An antibody Fv against an ECF sigma factor

The target comes from an actinomycete RNA polymerase sigma-70 factor of the ECF subfamily. Every structure and binding outcome here is computed rather than measured.

Target sequence: MVELNRAVAVSMAQGPAAALRIVDELAAAGALSTSHLLPTVRGELLTRVGRTDEARTELERSVRLCGNERERVVLVSKLAVSDSPSRPWRPS

Starting design: VH: QVQLVESGGGLIQPGGSLRLSCAASGFTVSEYWMSWVRQAPGKGLEWVSVIINDSKIGYADSVKGRFTISRDNSKNTLYLQMNSLRAEDTAVYYCARVRSGELILAYWGQGTLVTVSS VL: QSALTQPPSASGSPGQSVTISCTGTSSDVEKYDDVSWYQQHPGKAPKLMIYEDSIRPSGVPDRFSGSKSGNTASLTVSGLQAEDEADYYCSSRPKGKLLLVFGGGTKLTVL

Modelled complex:
């Protein structure tokens, strides 16, 4: 969880590609393997870098793991606000 | 369409070295997790290695310290450098693209045969 | 160290159902993630048939189904056809580790 919060902060400071490396390493470690939070964050980061087919796969996994739609929407909103300072990011 | 083509297999003596290549088309290899899996003649599948990114790599214990997975993004190619080869490394070697975020092997190449024999 | 145990063989007649099991060797402290199933015809590369215990990739017939209960995953092939004759492997990832384990494989024969 601490590392997931760090990825969100890195997305704000350095952009989604840098954050995606952190999240991929968490996924590789098997962290949060039963939580929808990791695939939610990864899916949004993949969307921001234009990897939309992969992003869809992750978000589908997030939906399968999530019983609480509000939690998913909140995390997506945080990532959208924290995106590149040059323009607002929107979920696709 | 996703395509993976392995090459570089052949006959090598024990203790030798060999580098396998996996040329990818239809996707950018640096954007995906990539894996090697091998199958000894008449035997089952054995996972060998996975590359997540340059600093996050997994190896099976049987190859750790002898094999190195890498990729060259300018050639869109995955590699497996195999050193200190042993008879038990004899197998067909497959490369595979990993399904996003999970160790699930969704796309496979045709395989390349490595034979380690005197 | 971690192992997934499959029966070495299974058989059925055309039109029948066959179930192949995949049981984790639990040393009581190690658990596995979701199970995937691969089909392999002689001389061919494996093909993903089931992932996340029960999900079929696009293009896999719905007569292939997967389930998991406790430490055992199952692949069921219903309406058995001659082309289903192949080797079948389960795979899973031990929790918290960056490694993949395959079962020993099951040769399915269509009689």
């Amino acid at each position: 969880m601490v590392e997931l919060n760090r990825a969100v902060a890195v997305s704000m400071a350095q952009g989604p590609a840098a954050a995606l490396r952190i999240v991929d390493e968490l996924a590789a470690a098997g962290a949060l393997s039963t939580s929808h939070l990791l695939p939610t964050v990864r899916g949004e980061l993949l969307t921001r870098v234009g990897r939309t087919d992969e992003a869809r796969t992750e978000l589908e996994r997030s939906v399968r793991l999530c019983g609480n739609e509000r939690e998913r929407v909140v995390l997506v909103s945080k990532l959208a606000v924290s995106d590149s300072p040059s323009r607002p990011w929107r979920p696709s | 369409q996703v395509q993976l083509v392995e090459s570089g297999g052949g006959l090598i003596q024990p203790g030798g070295s060999l580098r396998l290549s996996c040329a990818a088309s239809g996707f950018t290899v640096s954007e995906y997790w990539m894996s090697w899996v091998r199958q000894a003649p008449g035997k089952g599948l054995e996972w060998v290695s996975v590359i997540i990114n340059d600093s996050k790599i997994g190896y099976a214990d049987s190859v750790k310290g002898r094999f190195t997975i890498s990729r060259d993004n300018s050639k869109n190619t995955l590699y497996l450098q195999m050193n200190s080869l042993r008879a038990e490394d004899t197998a067909v070697y497959y490369c595979a693209r990993v399904r996003s975020g999970e160790l699930i092997l969704a796309y496979w190449g045709q395989g390349t045969l490595v034979t380690v024999s005197s | 160290q971690s192992a997934l145990t499959q029966p070495p063989s299974a058989s059925g007649s055309p039109g029948q159902s066959v179930t192949i099991s995949c049981t984790g060797t639990s040393s009581d402290v190690e658990k596995y993630d979701d199970v995937s199933w691969y089909q392999q015809h002689p001389g061919k590369a494996p093909k993903l048939m089931i992932y996340e215990d029960s999900i079929r990739p696009s293009g896999v017939p719905d007569r292939f189904s997967g389930s998991k209960s406790g430490n055992t995953a199952s692949l069921t092939v219903s309406g058995l056809q001659a082309e289903d004759e192949a080797d079948y492997y389960c795979s899973s990832r031990p929790k918290g580790k960056l490694l993949l384990v395959f079962g020993g494989g099951t040769k399915l024969t269509v009689l």

Residues are numbered sequentially along each chain, without an antibody numbering scheme. Binder residues are always marked heavy or light.

The starting design sits across two helical patches. On the first, heavy W33, heavy I52 and light L98 gather around target A28, while light R93 hydrogen-bonds to the backbone of target A27 and A28. The second is highly charged. Heavy S100 and G101 hydrogen-bond to target E58, and heavy E102, light D34 and light E52 form salt bridges with target R61. Heavy R99 rests on target T57, near target R64.

1. Against the target, the form with heavy R99S and light R93F is predicted to perform far worse than the starting design. It cannot be placed reliably, so its contacts are unknown. Phenylalanine cannot donate the hydrogen bonds that light R93 offers the target backbone, a plausible cost, though either swap could be responsible.

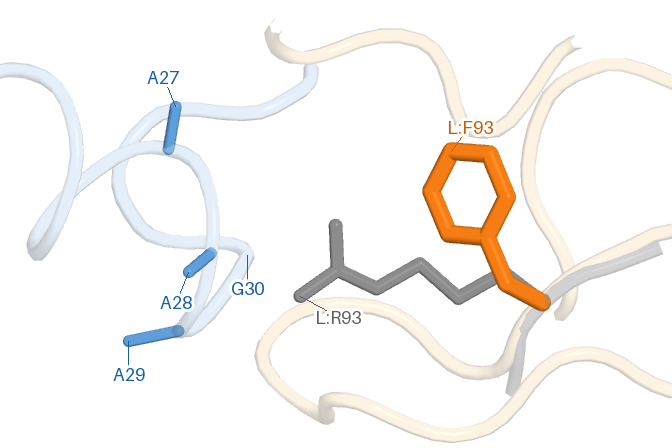
Light R93F, laid onto the earlier pose near target A27 to G30, with the old side chain gray, the new one orange and target residues blue. Dashes in these pictures mark polar contacts in a single prediction; only those that persist from model to model count as bonds in the text.

2. Where heavy R99L and light E52L are made, predicted affinity climbs, and both carry forward. Heavy L99 lies against target D53, E54 and T57, and no longer brings a positive charge near target R64. Light L52 trades salt bridges with target R61 and R64 for packing against E60 and R61. Relieved repulsion and broader packing may outweigh the lost bridges.

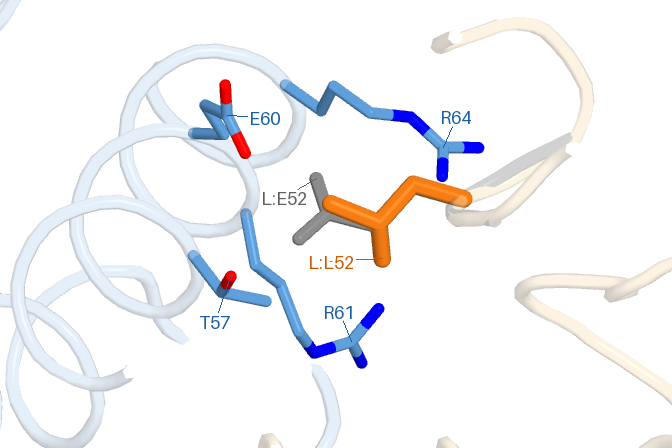
Light E52L near target E60, R61 and R64, with the old binder laid onto the new pose.

3. Swapping in heavy S55E and light L52W is predicted to destabilize the complex greatly. Heavy S55, which by now hydrogen-bonds to target R21, becomes a glutamate with no stable partner. Light W52 spreads over target T57, R61 and R64, while heavy W33 loses a hydrogen bond to target D24. The large ring may be shifting the fit, but its effect is not isolated.

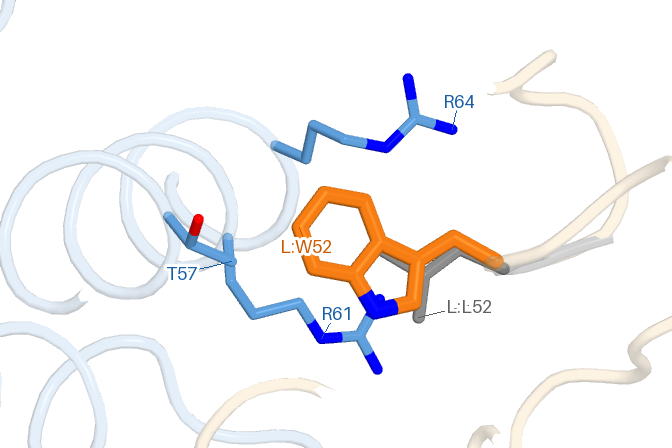
Light L52W near target T57, R61 and R64, with the old binder laid onto the new pose.

4. If the binder takes on light L98Y, its engagement is expected to be severely impaired. The leucine sits against target A28, whereas the tyrosine variant has no dependable placement. The space beside this small alanine probably cannot accommodate an aromatic ring.

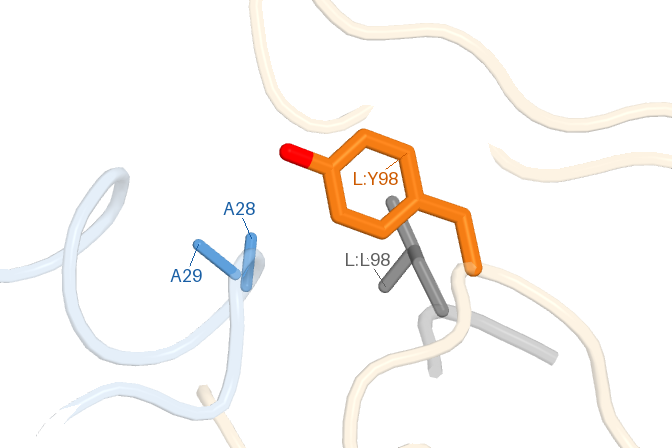
Light L98Y beside target A28 and A29.

5. With heavy K56T and heavy E102Q, the modelled complex is tighter than with the best design so far, and both swaps are kept. Heavy K56 leans on target A28, while the shorter threonine hydrogen-bonds to target E25. Heavy Q102 still touches target R61 without the salt bridge, which light D33 now supplies. Heavy L99 and A106 also reach target W89. Neither swap can take the credit alone.

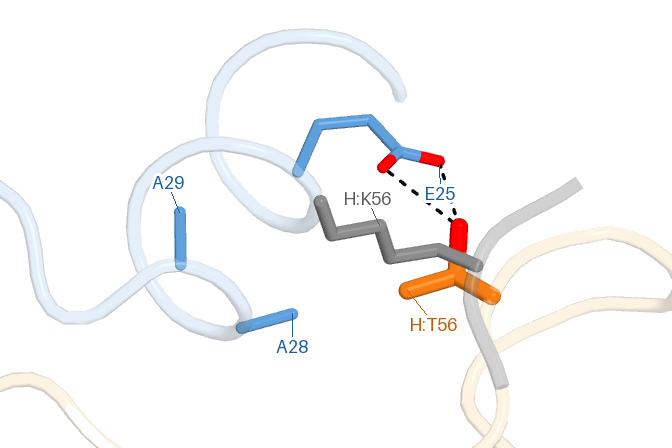
Heavy K56T beside target E25, A28 and A29.

6. The form with heavy S55A and light D33S is predicted to perform on a par with the best design so far, which stays unchanged, as it does after any tie. Heavy A55 gives up a marginal contact with target E25, and light S33 loses the bridge to target R61. That bridge appears dispensable, perhaps because the arginine has other partners.

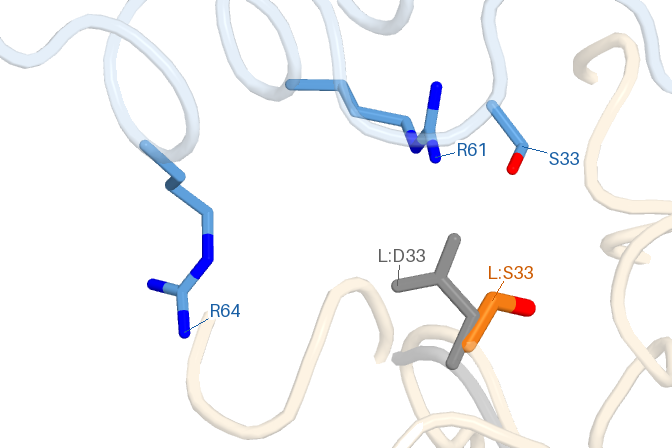
Light D33S near target S33, R61 and R64.

7. Where heavy R97H and light L52F are made, computed affinity slips. Heavy position 97 moves from grazing target D53 to grazing E54. Light F52 adds contacts with target T57 and R64, but heavy G101 loses its hydrogen bond to target E58 as heavy S100 gains one. Ring bulk or the loss of positive charge near the target's acids could explain the decline.

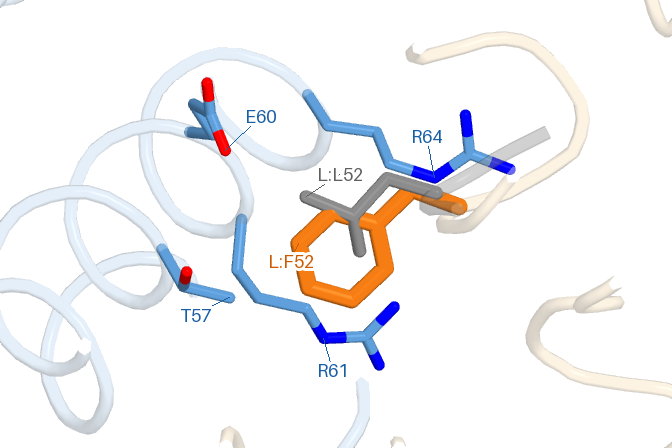
Light L52F among target T57, E60, R61 and R64.

8. Introducing light D33S and light Y51Q leaves the complex's predicted stability about the same. At framework position 51, light Q51 preserves the tyrosine's hydrogen bond to target E60 and adds one to T57, while packing around target W89 falls away. Light S33 cannot bridge to target R61, but light D34 gains a bridge to target R64. The gains may offset the losses.

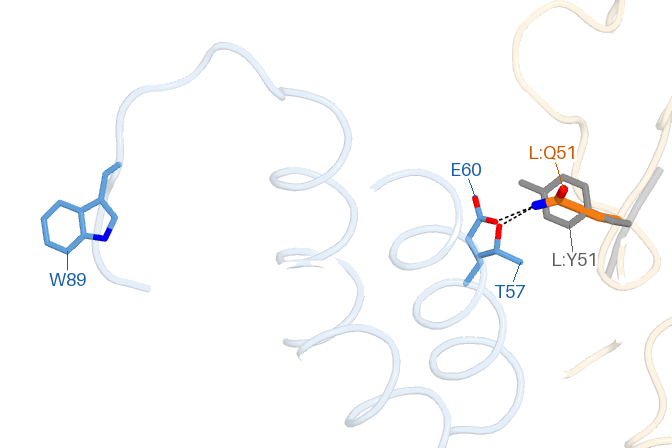
Light Y51Q near target T57, E60 and W89.

9. If the binder takes on light K31D and light L98I, its engagement is expected to be impaired. Light position 31 has no lasting target contact in either form, and light I98 still meets target A28. Heavy T56 and light Y51 lose some packing, but the contacts do not clearly explain the result.

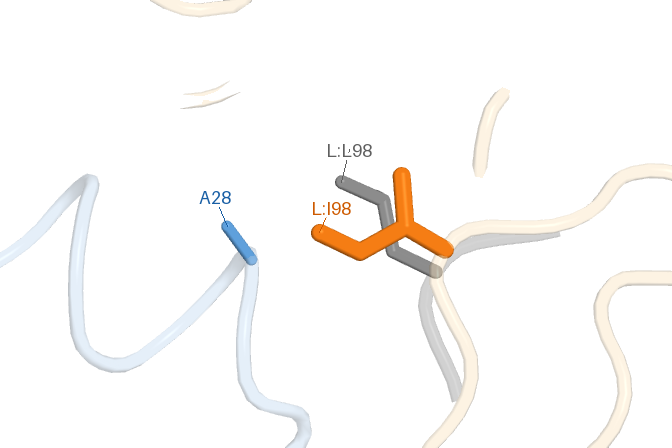
Light L98I beside target A28.

10. The complex bearing heavy G101P is predicted to be tighter, and this swap carries forward. Glycine's backbone hydrogen bond to target E58 gives way to a proline ring resting against target A27 and R42. Proline has no backbone NH to donate, so the new packing, and perhaps a stiffer CDR-H3, seem to more than repay that bond.

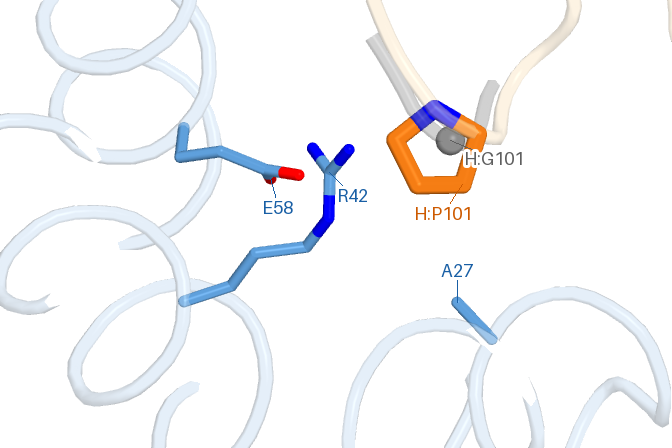
Heavy G101P among target A27, R42 and E58.

11. The light D33E form is predicted to match the best design so far. The aspartate only brushes target R64, while the longer glutamate forms a salt bridge with target R61. Another charge pair at this already well-partnered arginine seems to add little.

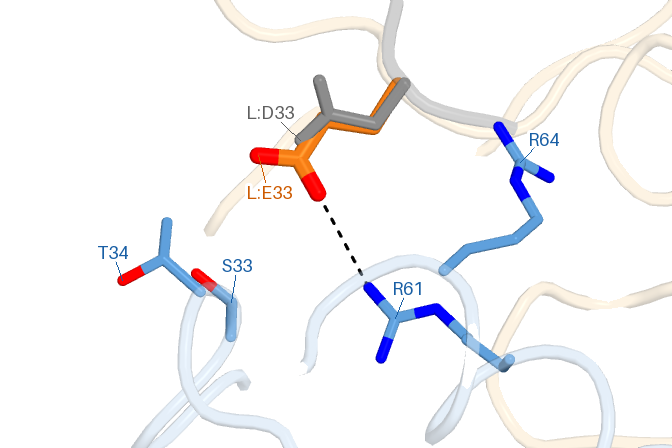
Light D33E near target S33, T34, R61 and R64.

12. Where light L52E restores the starting residue, predicted affinity is preserved. Salt bridges to target R61 and R64 replace leucine's contact with target E60 and its backbone hydrogen bond to R64. The tie suggests that heavy R99L drives the gain in trial 2, although the surrounding design has since changed.

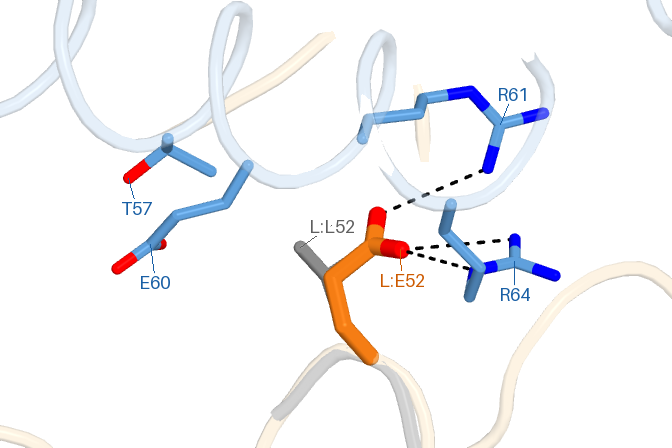
Light L52E among target T57, E60, R61 and R64.

13. Pairing heavy I52Y with light D34E destabilizes the modelled complex. Heavy Y52 leaves target A28 to hydrogen-bond with D24, and light E34 bridges only to target R61, where aspartate also reaches R64. Uncovering the alanine may be the cost, though the longer acid could also fit less well.

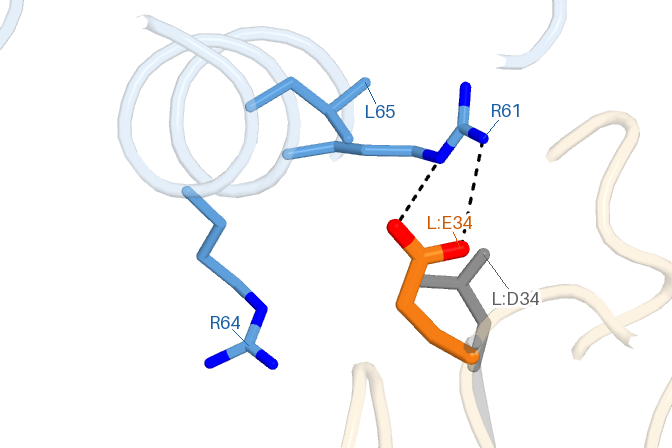
Light D34E near target R61, R64 and L65.

14. If the binder takes on heavy N53S, its engagement is expected to hold steady. Both small polar side chains merely skim target E25, so this CDR-H2 position probably contributes little.

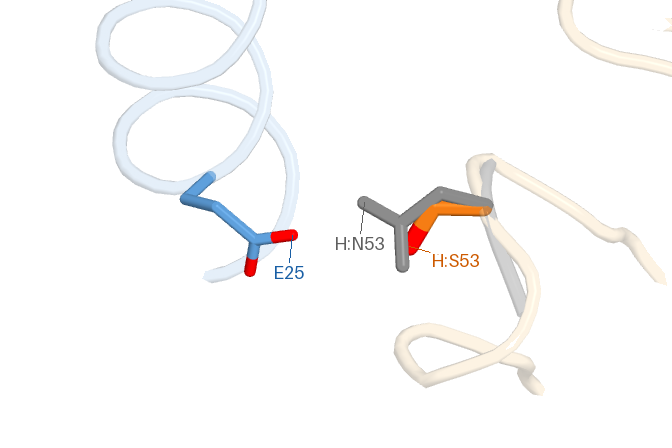
Heavy N53S beside target E25.

15. With heavy S55M and light Y51M, the complex is predicted to be about as tight as before. Heavy M55 loses serine's faint contact with target E25. Light M51 drops the hydrogen bond to target E60 and only grazes T57. The contacts do not explain why these losses cost so little.

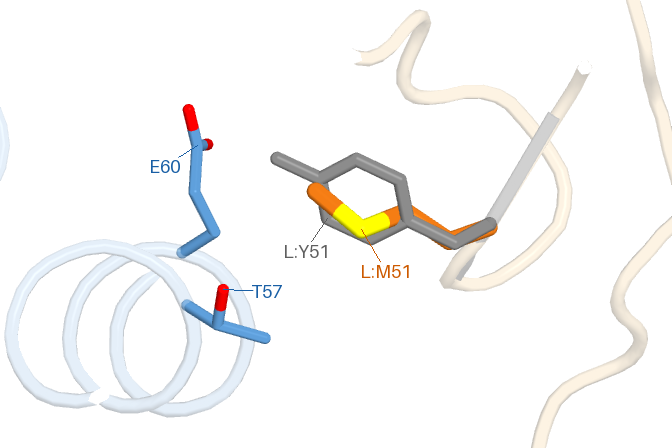
Light Y51M near target T57 and E60.

16. The form with heavy I104T and light D34N is predicted to perform level with the best design so far. Heavy T104 loses a glancing contact with target T57. Light N34 replaces the bridges to target R61 and R64 with a hydrogen bond to R61, while light S54 and I55 take up contact with target R64. Neutral partners appear able to serve these arginines.

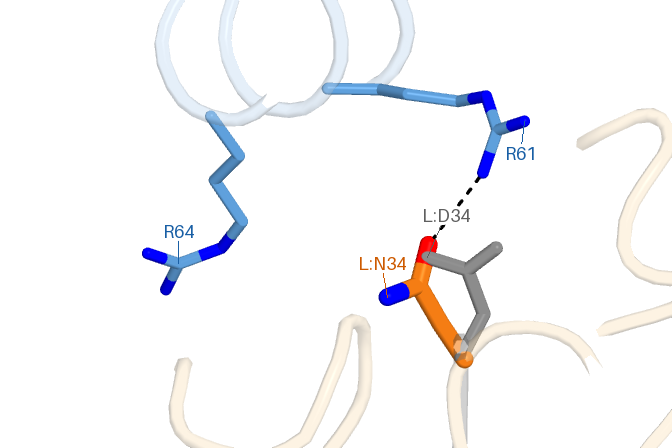
Light D34N beside target R61 and R64.

The overall best is the design from trial 10, carrying heavy K56T, R99L, G101P and E102Q with light E52L. It is predicted to bind far better than the starting design, and its interface is modelled with confidence.

Final design: VH: QVQLVESGGGLIQPGGSLRLSCAASGFTVSEYWMSWVRQAPGKGLEWVSVIINDSTIGYADSVKGRFTISRDNSKNTLYLQMNSLRAEDTAVYYCARVLSPQLILAYWGQGTLVTVSS VL: QSALTQPPSASGSPGQSVTISCTGTSSDVEKYDDVSWYQQHPGKAPKLMIYLDSIRPSGVPDRFSGSKSGNTASLTVSGLQAEDEADYYCSSRPKGKLLLVFGGGTKLTVL

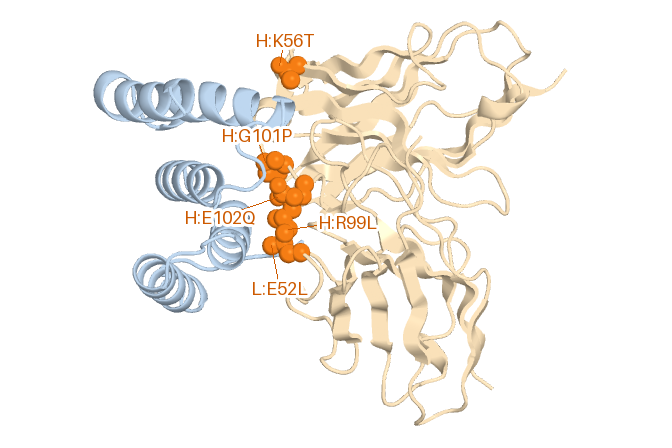
The whole final complex, with the target pale blue, the binder pale orange and side chains that differ from the start as orange spheres.

Around target A27 and A28, the predictions favor a close fit: leucine at light 98, isoleucine at heavy 52, tryptophan at heavy 33 bonding to target D24, and arginine at light 93 bonding to the target backbone. In CDR-H3 they favor proline at heavy 101, the only gain traced to a single swap, and an uncharged leucine at heavy 99 over target D53, E54 and T57, with heavy R97 pairing with target D53. Neutral, polar heavy T56 and Q102 are favored as a pair.

Target R61 and R64 are more permissive. Leucine or glutamate serves at light 52, aspartate or asparagine serves at light 34, and extra salt bridges bring no clear predicted gain. The main thing to avoid is a new aromatic ring at light 98 and, less certainly because those swaps come paired with others, at light 52, light 93 and heavy 52.